Client: A phenylalanine sits just ahead of the serine and paired glycines that end my target, the molybdopterin synthase sulfur carrier subunit from Actinomycetota. How does my nanobody meet it?

The target is: MTVTVRFFAGARQAAGTASEETELPDGARVTDLVRTLAAAHGPALARVLASSSFLVDEVGGSPERVIPSGAVVDVLPPFSGG

The starting nanobody is: EVQLVESGGGLVQPGGSLTLSCAASGSTISNYLLAWYRQAPGKKRELVAGITSSGIIGYMDSVKGRFTISRDNAKNSVYLQMNSLRAEDTAVYYCAAQNEDDVDDQYWGQGTLVTVSS

Backbone model:
């Protein structure tokens, strides 16, 4: 299945792009997406993804969530400091 | 440099409502990813809601349908409308901003306390 991934702020800087389409097996979870993106992009994005929030069709939750076919996943980077 | 100041916290009964405001100064926040976080005593700070510079909004599932994030770029402000409040919503709420084009340009407010108790 194809998933649209959109990267914002620090996640966009680490990914080098604002968005991309990612192929995943049917029934893939957010954790599977993270692994696929880390493998495709390398360690800079992998570090950001480890602390990022993932909004599947604008709802955040468990990384164990199954991603629906044709979903849009928004990657919000961690905020540092505070 | 951006400064963020939250306001609107207080004591409220379960089922009640509060509106949190976050006023930014120093620079305009129109190109910032804006978020509300909260931290309950003894817990890690967690995302509540976010709004991108392009207007994409997301909520954590624990607050979806009860909380509404909005931004007003003319007033350089971000808001969190909290309805149907529960005891588990008790926390210090923080406003945060991250420049969408500059990862090192990030800011946090000092927080505003929300207590939900009968």

Consultant: The structures and binding changes here are all computed predictions, not laboratory measurements. Numbering runs sequentially along each chain, without an antibody scheme.

That residue is target Phe79, surrounded by binder Leu33, Ala35, Tyr37, Ala96, Gln98 and Trp108. The binder's CDR3 loop also reaches target Ala9 through Gln13, while its CDR2 meets target Phe8 and the loop from Glu58 to Gly60. Each mutant is compared with the parent, meaning the best design so far.

Client: Rate binder isoleucine 57 to aspartate: helps, hurts, or neutral?

Consultant: It hurts predicted binding, so the parent stays. Ile57 only grazes target Glu58, and aspartate puts a negative charge beside that acidic side chain, which probably repels it. Binder Arg45 and Glu100 also lose hydrogen bonds to the target backbone, although binder Gln106 gains some packing.

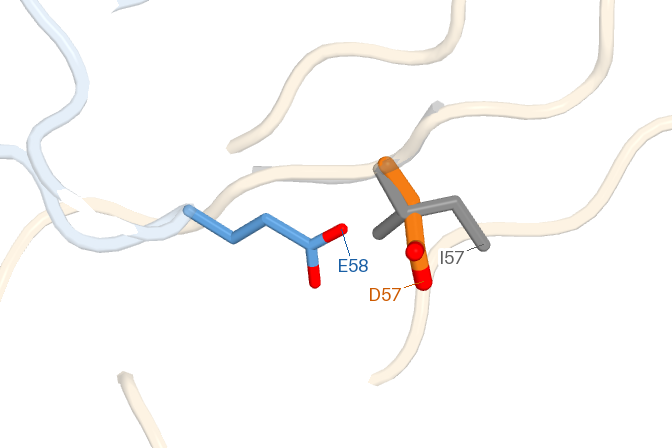
Isoleucine 57 to aspartate beside target Glu58, with the old side chain gray, the new one orange and the target blue. Each close-up shows one of several predicted models, with close polar atoms joined by dashes; only those that persist from model to model count as bonds in the text.

Client: Is binding gained or reduced with valine 103 to threonine?

Consultant: Neither; it is predicted to be about unchanged, and valine stays. Both side chains rest against target Gly10 and Gln13. Threonine adds a hydrogen bond to Gln13, but those from binder Arg45 and Glu100 to the target backbone disappear, perhaps cancelling any benefit.

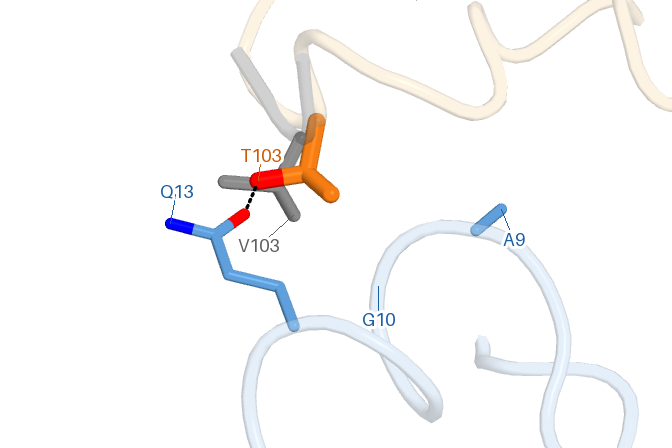
Valine 103 to threonine, with target Ala9, Gly10 and Gln13.

Client: I'm deciding whether to order glutamine 98 to valine. Does it bind better or worse than the parent?

Consultant: Far worse, by prediction. Gln98 lies against target Ala9 and Phe79 and hydrogen bonds to the backbone of Gly10 and Pro78, bridging separate stretches of the target. The mutant has no reliable modelled placement, plausibly because valine's short, nonpolar side chain cannot form that bridge.

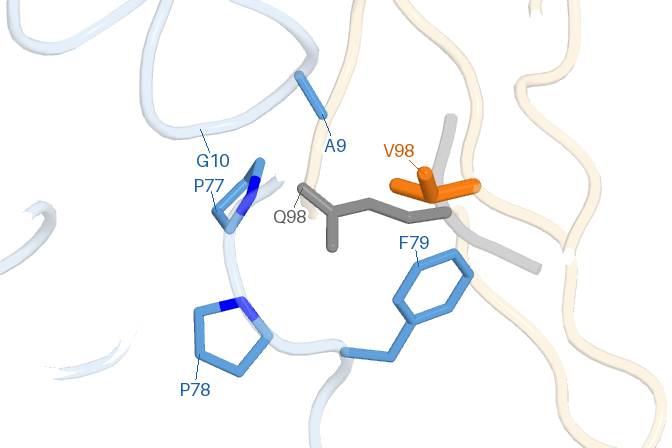
Glutamine 98 to valine, with target Ala9, Gly10, Pro78 and Phe79.

Client: Is tyrosine 59 to valine, together with alanine 97 to glutamate, going to bind worse?

Consultant: No, it is predicted to bind better, and both mutations enter the parent. Position 59 keeps its backbone hydrogen bonds with target Glu58 and Gly60, and position 97 still only brushes target Phe79. Binder Arg45 loses its bond to target Gly82. These contacts don't explain the gain, and this mutant alone cannot assign the credit.

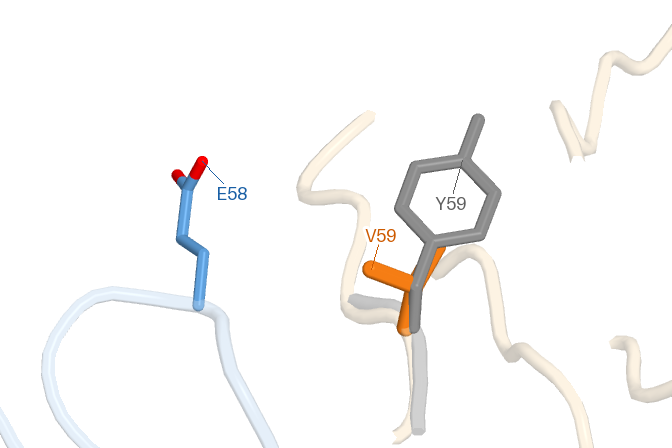
Tyrosine 59 to valine, with target Glu58.

Client: Suppose someone changes valine 59 to tyrosine and glutamine 106 to aspartate. Is that an upgrade?

Consultant: No, a large predicted downgrade, with no dependable docked structure. In the parent, Val59 pairs with the target backbone, and Gln106 hydrogen bonds to both the backbone and side chain of target Ser80. The starting design docks with Tyr59, so suspicion falls on the shorter, charged Asp106, though its effect isn't isolated.

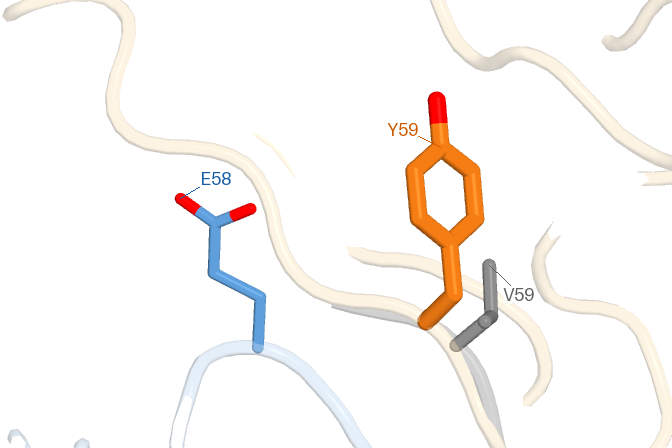
Valine 59 to tyrosine, with target Glu58.

Client: Is alanine 96 to methionine, with glutamate 100 to valine, likely to hurt the interaction?

Consultant: Yes, it is expected to hurt badly, and the complex becomes uncertain. Ala96 sits against target Phe79, while Glu100 hydrogen bonds to the backbone of target Ala9 and, through its own backbone, to Arg12. Methionine may crowd the ring, and valine cannot make a side-chain hydrogen bond. Either could be responsible.

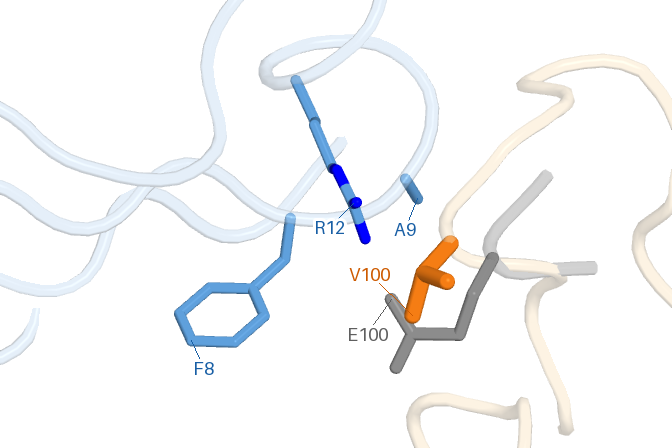
Glutamate 100 to valine, with target Phe8, Ala9 and Arg12.

Client: How does glutamate 97 to alanine rate: helpful, harmful, or neutral?

Consultant: Neutral in the prediction, so the parent keeps Glu97. Either residue makes only glancing contact with target Phe79. Since restoring alanine costs essentially nothing, the earlier paired gain appears to come from Val59.

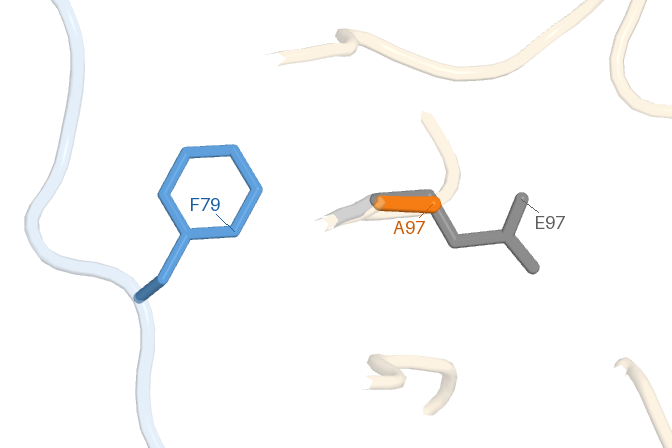
Glutamate 97 to alanine, with target Phe79.

Client: Is binding gained or reduced with isoleucine 56 to tryptophan?

Consultant: Reduced, as modelled. Ile56 leans on target Phe8. Tryptophan leaves that ring for target Arg6, Leu55, Glu58 and Asp74, with a hydrogen bond to Glu58, while binder Glu100 loses its bond to target Ala9. A broader, largely charged patch seems a poor exchange for a snug hydrophobic contact.

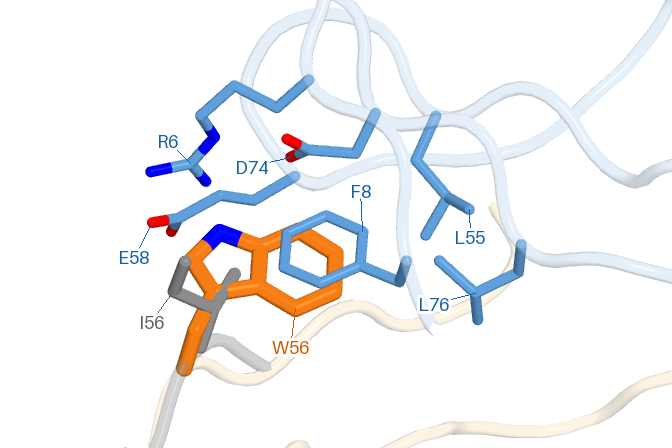
Isoleucine 56 to tryptophan, with target Arg6, Phe8, Leu55, Glu58 and Asp74.

Client: If I order alanine 96 to valine, should I expect better or worse binding than the parent?

Consultant: Worse; predicted binding drops sharply. Val96 still touches target Phe79, but binder Leu33 loses contact with target Ala9. My inference is that the pocket has little spare room, so even modest extra bulk shifts how the target sits. That would also fit the mutant carrying methionine here.

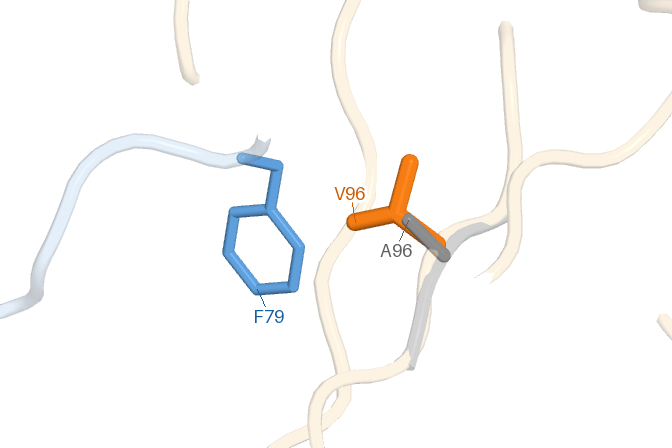
Alanine 96 to valine, with target Phe79.

Client: Is the glutamine 98 to aspartate mutant going to bind worse?

Consultant: Yes, far worse by prediction, with no trustworthy arrangement of the chains. Aspartate is polar, but it is shorter than glutamine and lacks its amide hydrogen bond donor. It probably cannot reproduce the links to the backbone of target Gly10 and Pro78.

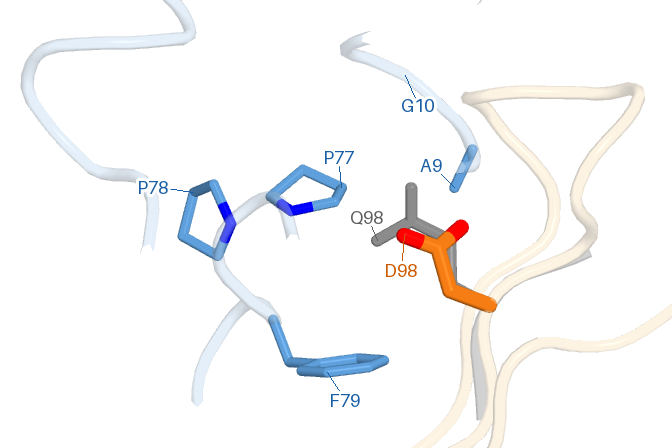
Glutamine 98 to aspartate, with target Ala9, Gly10, Pro78 and Phe79.

Client: Could you tell me whether leucine 33 to phenylalanine is likely to hurt?

Consultant: Yes, the predicted harm is large. Leu33, in CDR1, nestles among target Ala9, Leu76, Pro77 and Phe79. The mutant cannot be placed with confidence, so its contacts are unknown. A bigger, rigid ring may simply not fit this hydrophobic space.

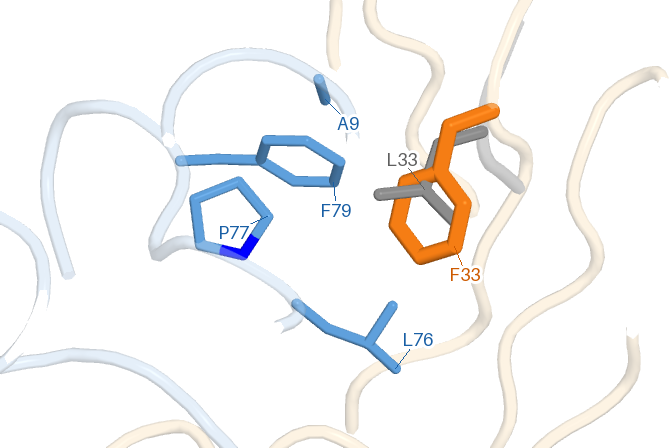
Leucine 33 to phenylalanine, with target Ala9, Leu76, Pro77 and Phe79.

Client: Suppose someone swaps valine 103 to proline. Would that be an upgrade?

Consultant: Yes, a predicted upgrade, and it becomes the parent. Val103 at this stage contacts only target Gly10, whereas proline meets Ala9, Gly10 and Gln13, around the start of a target helix. Binder Gln106 also settles against target Phe79. Proline restricts the backbone, so it may steady CDR3 as well as fit more closely.

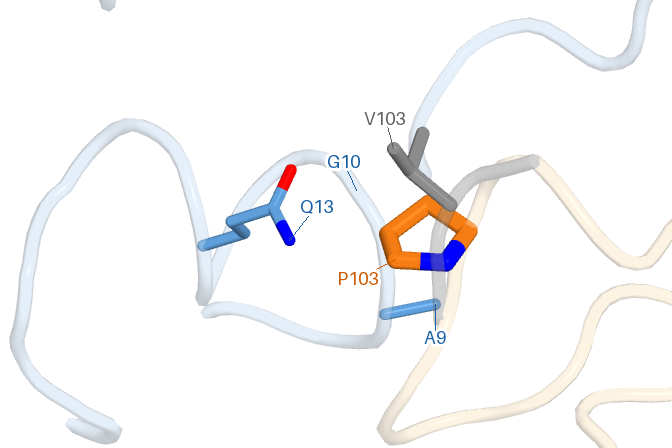
Valine 103 to proline, with target Ala9, Gly10 and Gln13.

Client: Rate glutamine 98 to arginine: helps, hurts, or neutral?

Consultant: It hurts predicted binding severely, and no convincing complex emerges. Arginine can donate hydrogen bonds, but it is longer and charged. It is probably too large for the space glutamine occupies between target Ala9 and Phe79.

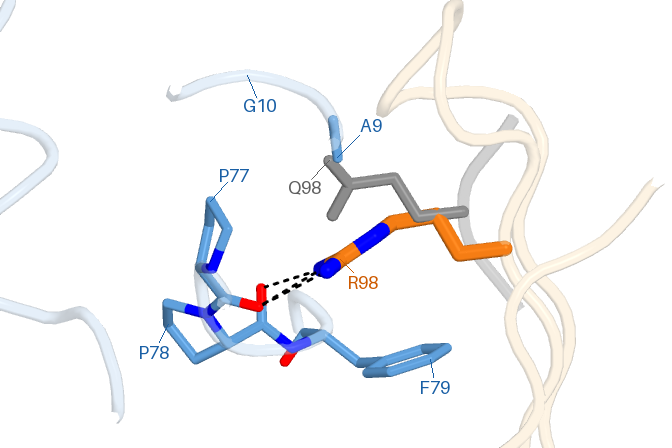
Glutamine 98 to arginine, with target Ala9, Gly10, Pro78 and Phe79.

Client: Is binding gained or reduced with threonine 52 to serine?

Consultant: Gained, according to the prediction, so Ser52 is carried forward. Both residues contact target Phe8, and binder Leu33 loses its contact with target Leu76. Removing a methyl group might let Phe8 sit more comfortably, but the contacts give no clear reason.

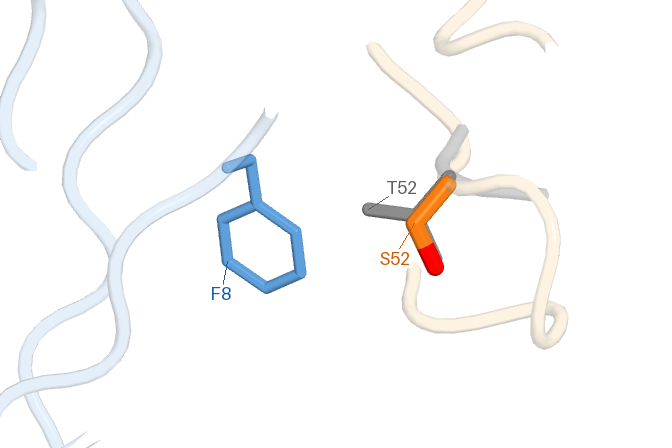
Threonine 52 to serine, with target Phe8.

Client: I'm considering ordering isoleucine 57 to threonine. Is it better or worse than the parent?

Consultant: Better; computed binding improves, and Thr57 joins the parent. Like isoleucine, it hardly reaches target Glu58, so the contacts leave the gain unexplained. A small, neutral polar group may suit this edge of the interface without the repulsion that aspartate seems to bring.

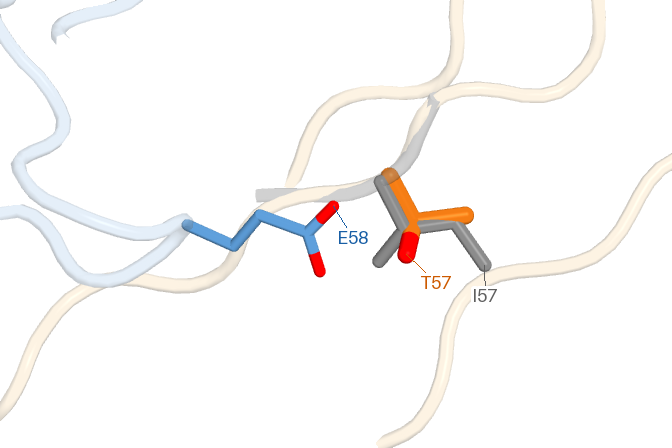
Isoleucine 57 to threonine, with target Glu58.

Client: Is aspartate 101 to arginine going to bind worse?

Consultant: No, about equally in the prediction, and Asp101 stays. Its salt bridge to target Arg12 gives way to a faint contact with target Gln13, and binder Glu100 loses its backbone bond to Arg12. That salt bridge apparently contributes little, as is common where water competes for surface charges.

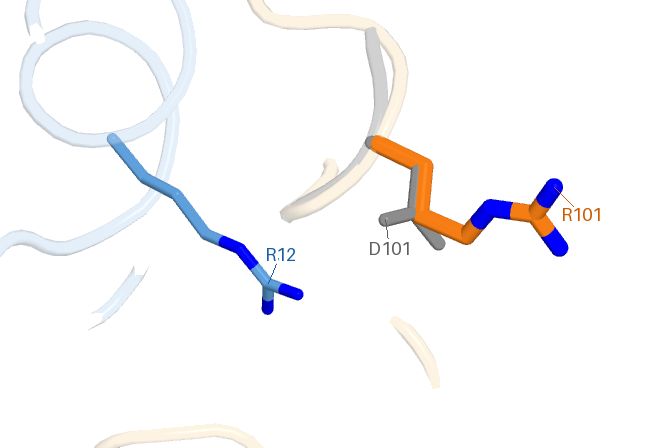
Aspartate 101 to arginine, with target Arg12.

Client: Is asparagine 99 to aspartate, plus glutamate 100 to proline, likely to hurt the interaction?

Consultant: Yes, it is predicted to hurt greatly, leaving the binding geometry unresolved. Asn99 only skims target Ala9, whereas Glu100 hydrogen bonds to target Ala9 and Arg12. Proline removes both the carboxylate and the backbone amide hydrogen, while Asp99 might disturb the loop's shape. Their effects can't be separated.

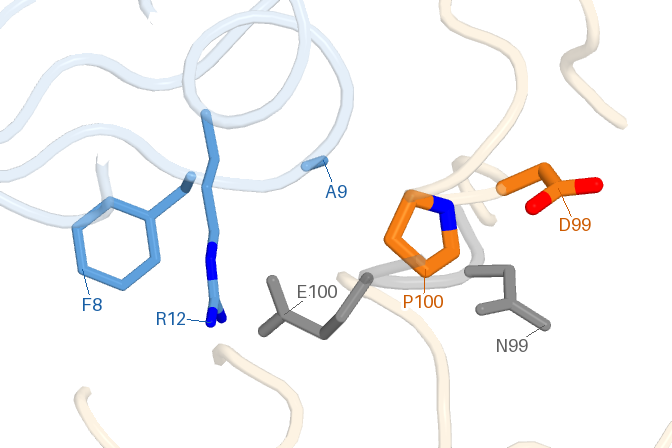
Glutamate 100 to proline and asparagine 99 to aspartate, with target Phe8, Ala9 and Arg12.

Client: Suppose the mutation is glutamine 98 to serine. Is that an upgrade?

Consultant: No, a steep downgrade in predicted binding. Serine still touches target Phe79 but loses Ala9 and the bonds to Gly10 and Pro78. Binder Leu33, Pro103 and Gln106 also lose packing against target Pro77, Gly10 and Ser80, respectively. Serine seems too short to span the site, and the surrounding interface appears to loosen.

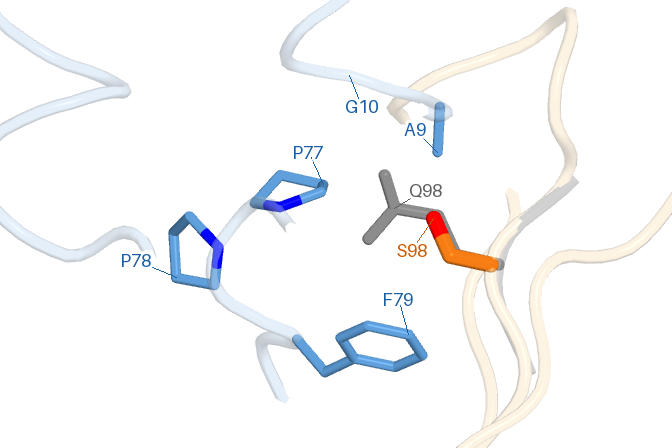
Glutamine 98 to serine, with target Ala9, Gly10, Pro78 and Phe79.

Client: Rate threonine 57 to valine with glutamine 106 to glycine: helps, hurts, or neutral?

Consultant: It hurts predicted binding heavily, so neither is kept. Position 57 remains marginal to target Glu58. Gly106 makes backbone hydrogen bonds with target Ser80 and Gly82, but gives up glutamine's packing against Phe79 and Ser80. Binder Gln98 and Asp101 gain hydrogen bonds, yet binder Leu33 and Gln98 both lose contact with target Ala9. Losing the Gln106 side chain looks the likelier cause, though it isn't isolated.

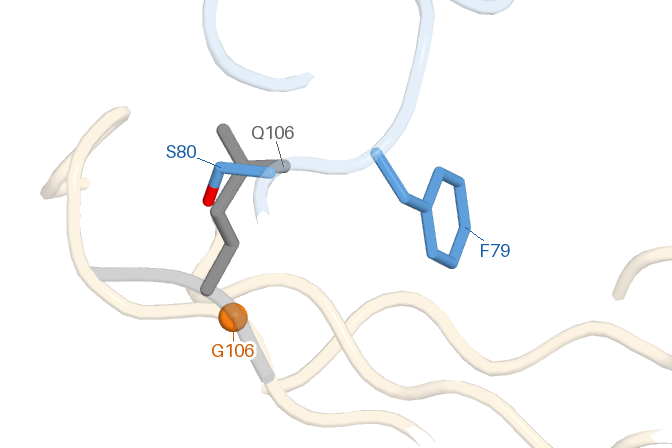
Glutamine 106 to glycine, with target Phe79 and Ser80.

Client: Which design comes out best overall?

Consultant: The one combining threonine 52 to serine, isoleucine 57 to threonine, tyrosine 59 to valine, alanine 97 to glutamate and valine 103 to proline. It is predicted to bind far better than the start, with a confidently modelled interface.

Its sequence is: EVQLVESGGGLVQPGGSLTLSCAASGSTISNYLLAWYRQAPGKKRELVAGISSSGITGVMDSVKGRFTISRDNAKNSVYLQMNSLRAEDTAVYYCAEQNEDDPDDQYWGQGTLVTVSS

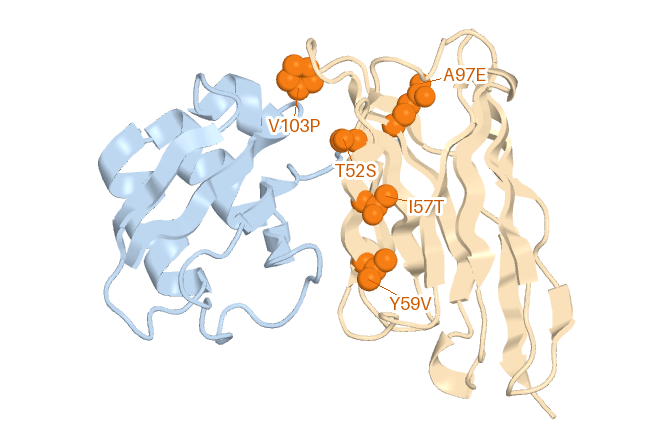
The whole final complex, with the target pale blue, the binder pale orange and the side chains that differ from the start as orange spheres.

Client: So what does this target want from a binder?

Consultant: The predictions favor a closely fitted pocket for target Phe79, built from binder Leu33, Ala35, Tyr37, Ala96 and Trp108. They strongly favor glutamine at binder position 98, whose length and neutral amide bridge target Gly10 and Pro78; valine, aspartate, arginine and serine all fall far short. Binder Gln106, against target Ser80, and binder Glu100, against target Ala9, also look worth keeping, though that evidence comes from paired mutations.

Around this core, they favor compact binder residues: serine at 52 and isoleucine at 56 against target Phe8, threonine at 57, valine at 59 where the backbones pair, and proline at 103 against the target helix. Binder positions 97 and 101 tolerate the changes tried.

The things to avoid in the binder are extra bulk at 33, 56 or 96, a negative charge at 57, and trading close packing around target Ala9 and Phe79 for hydrogen bonds at the edges.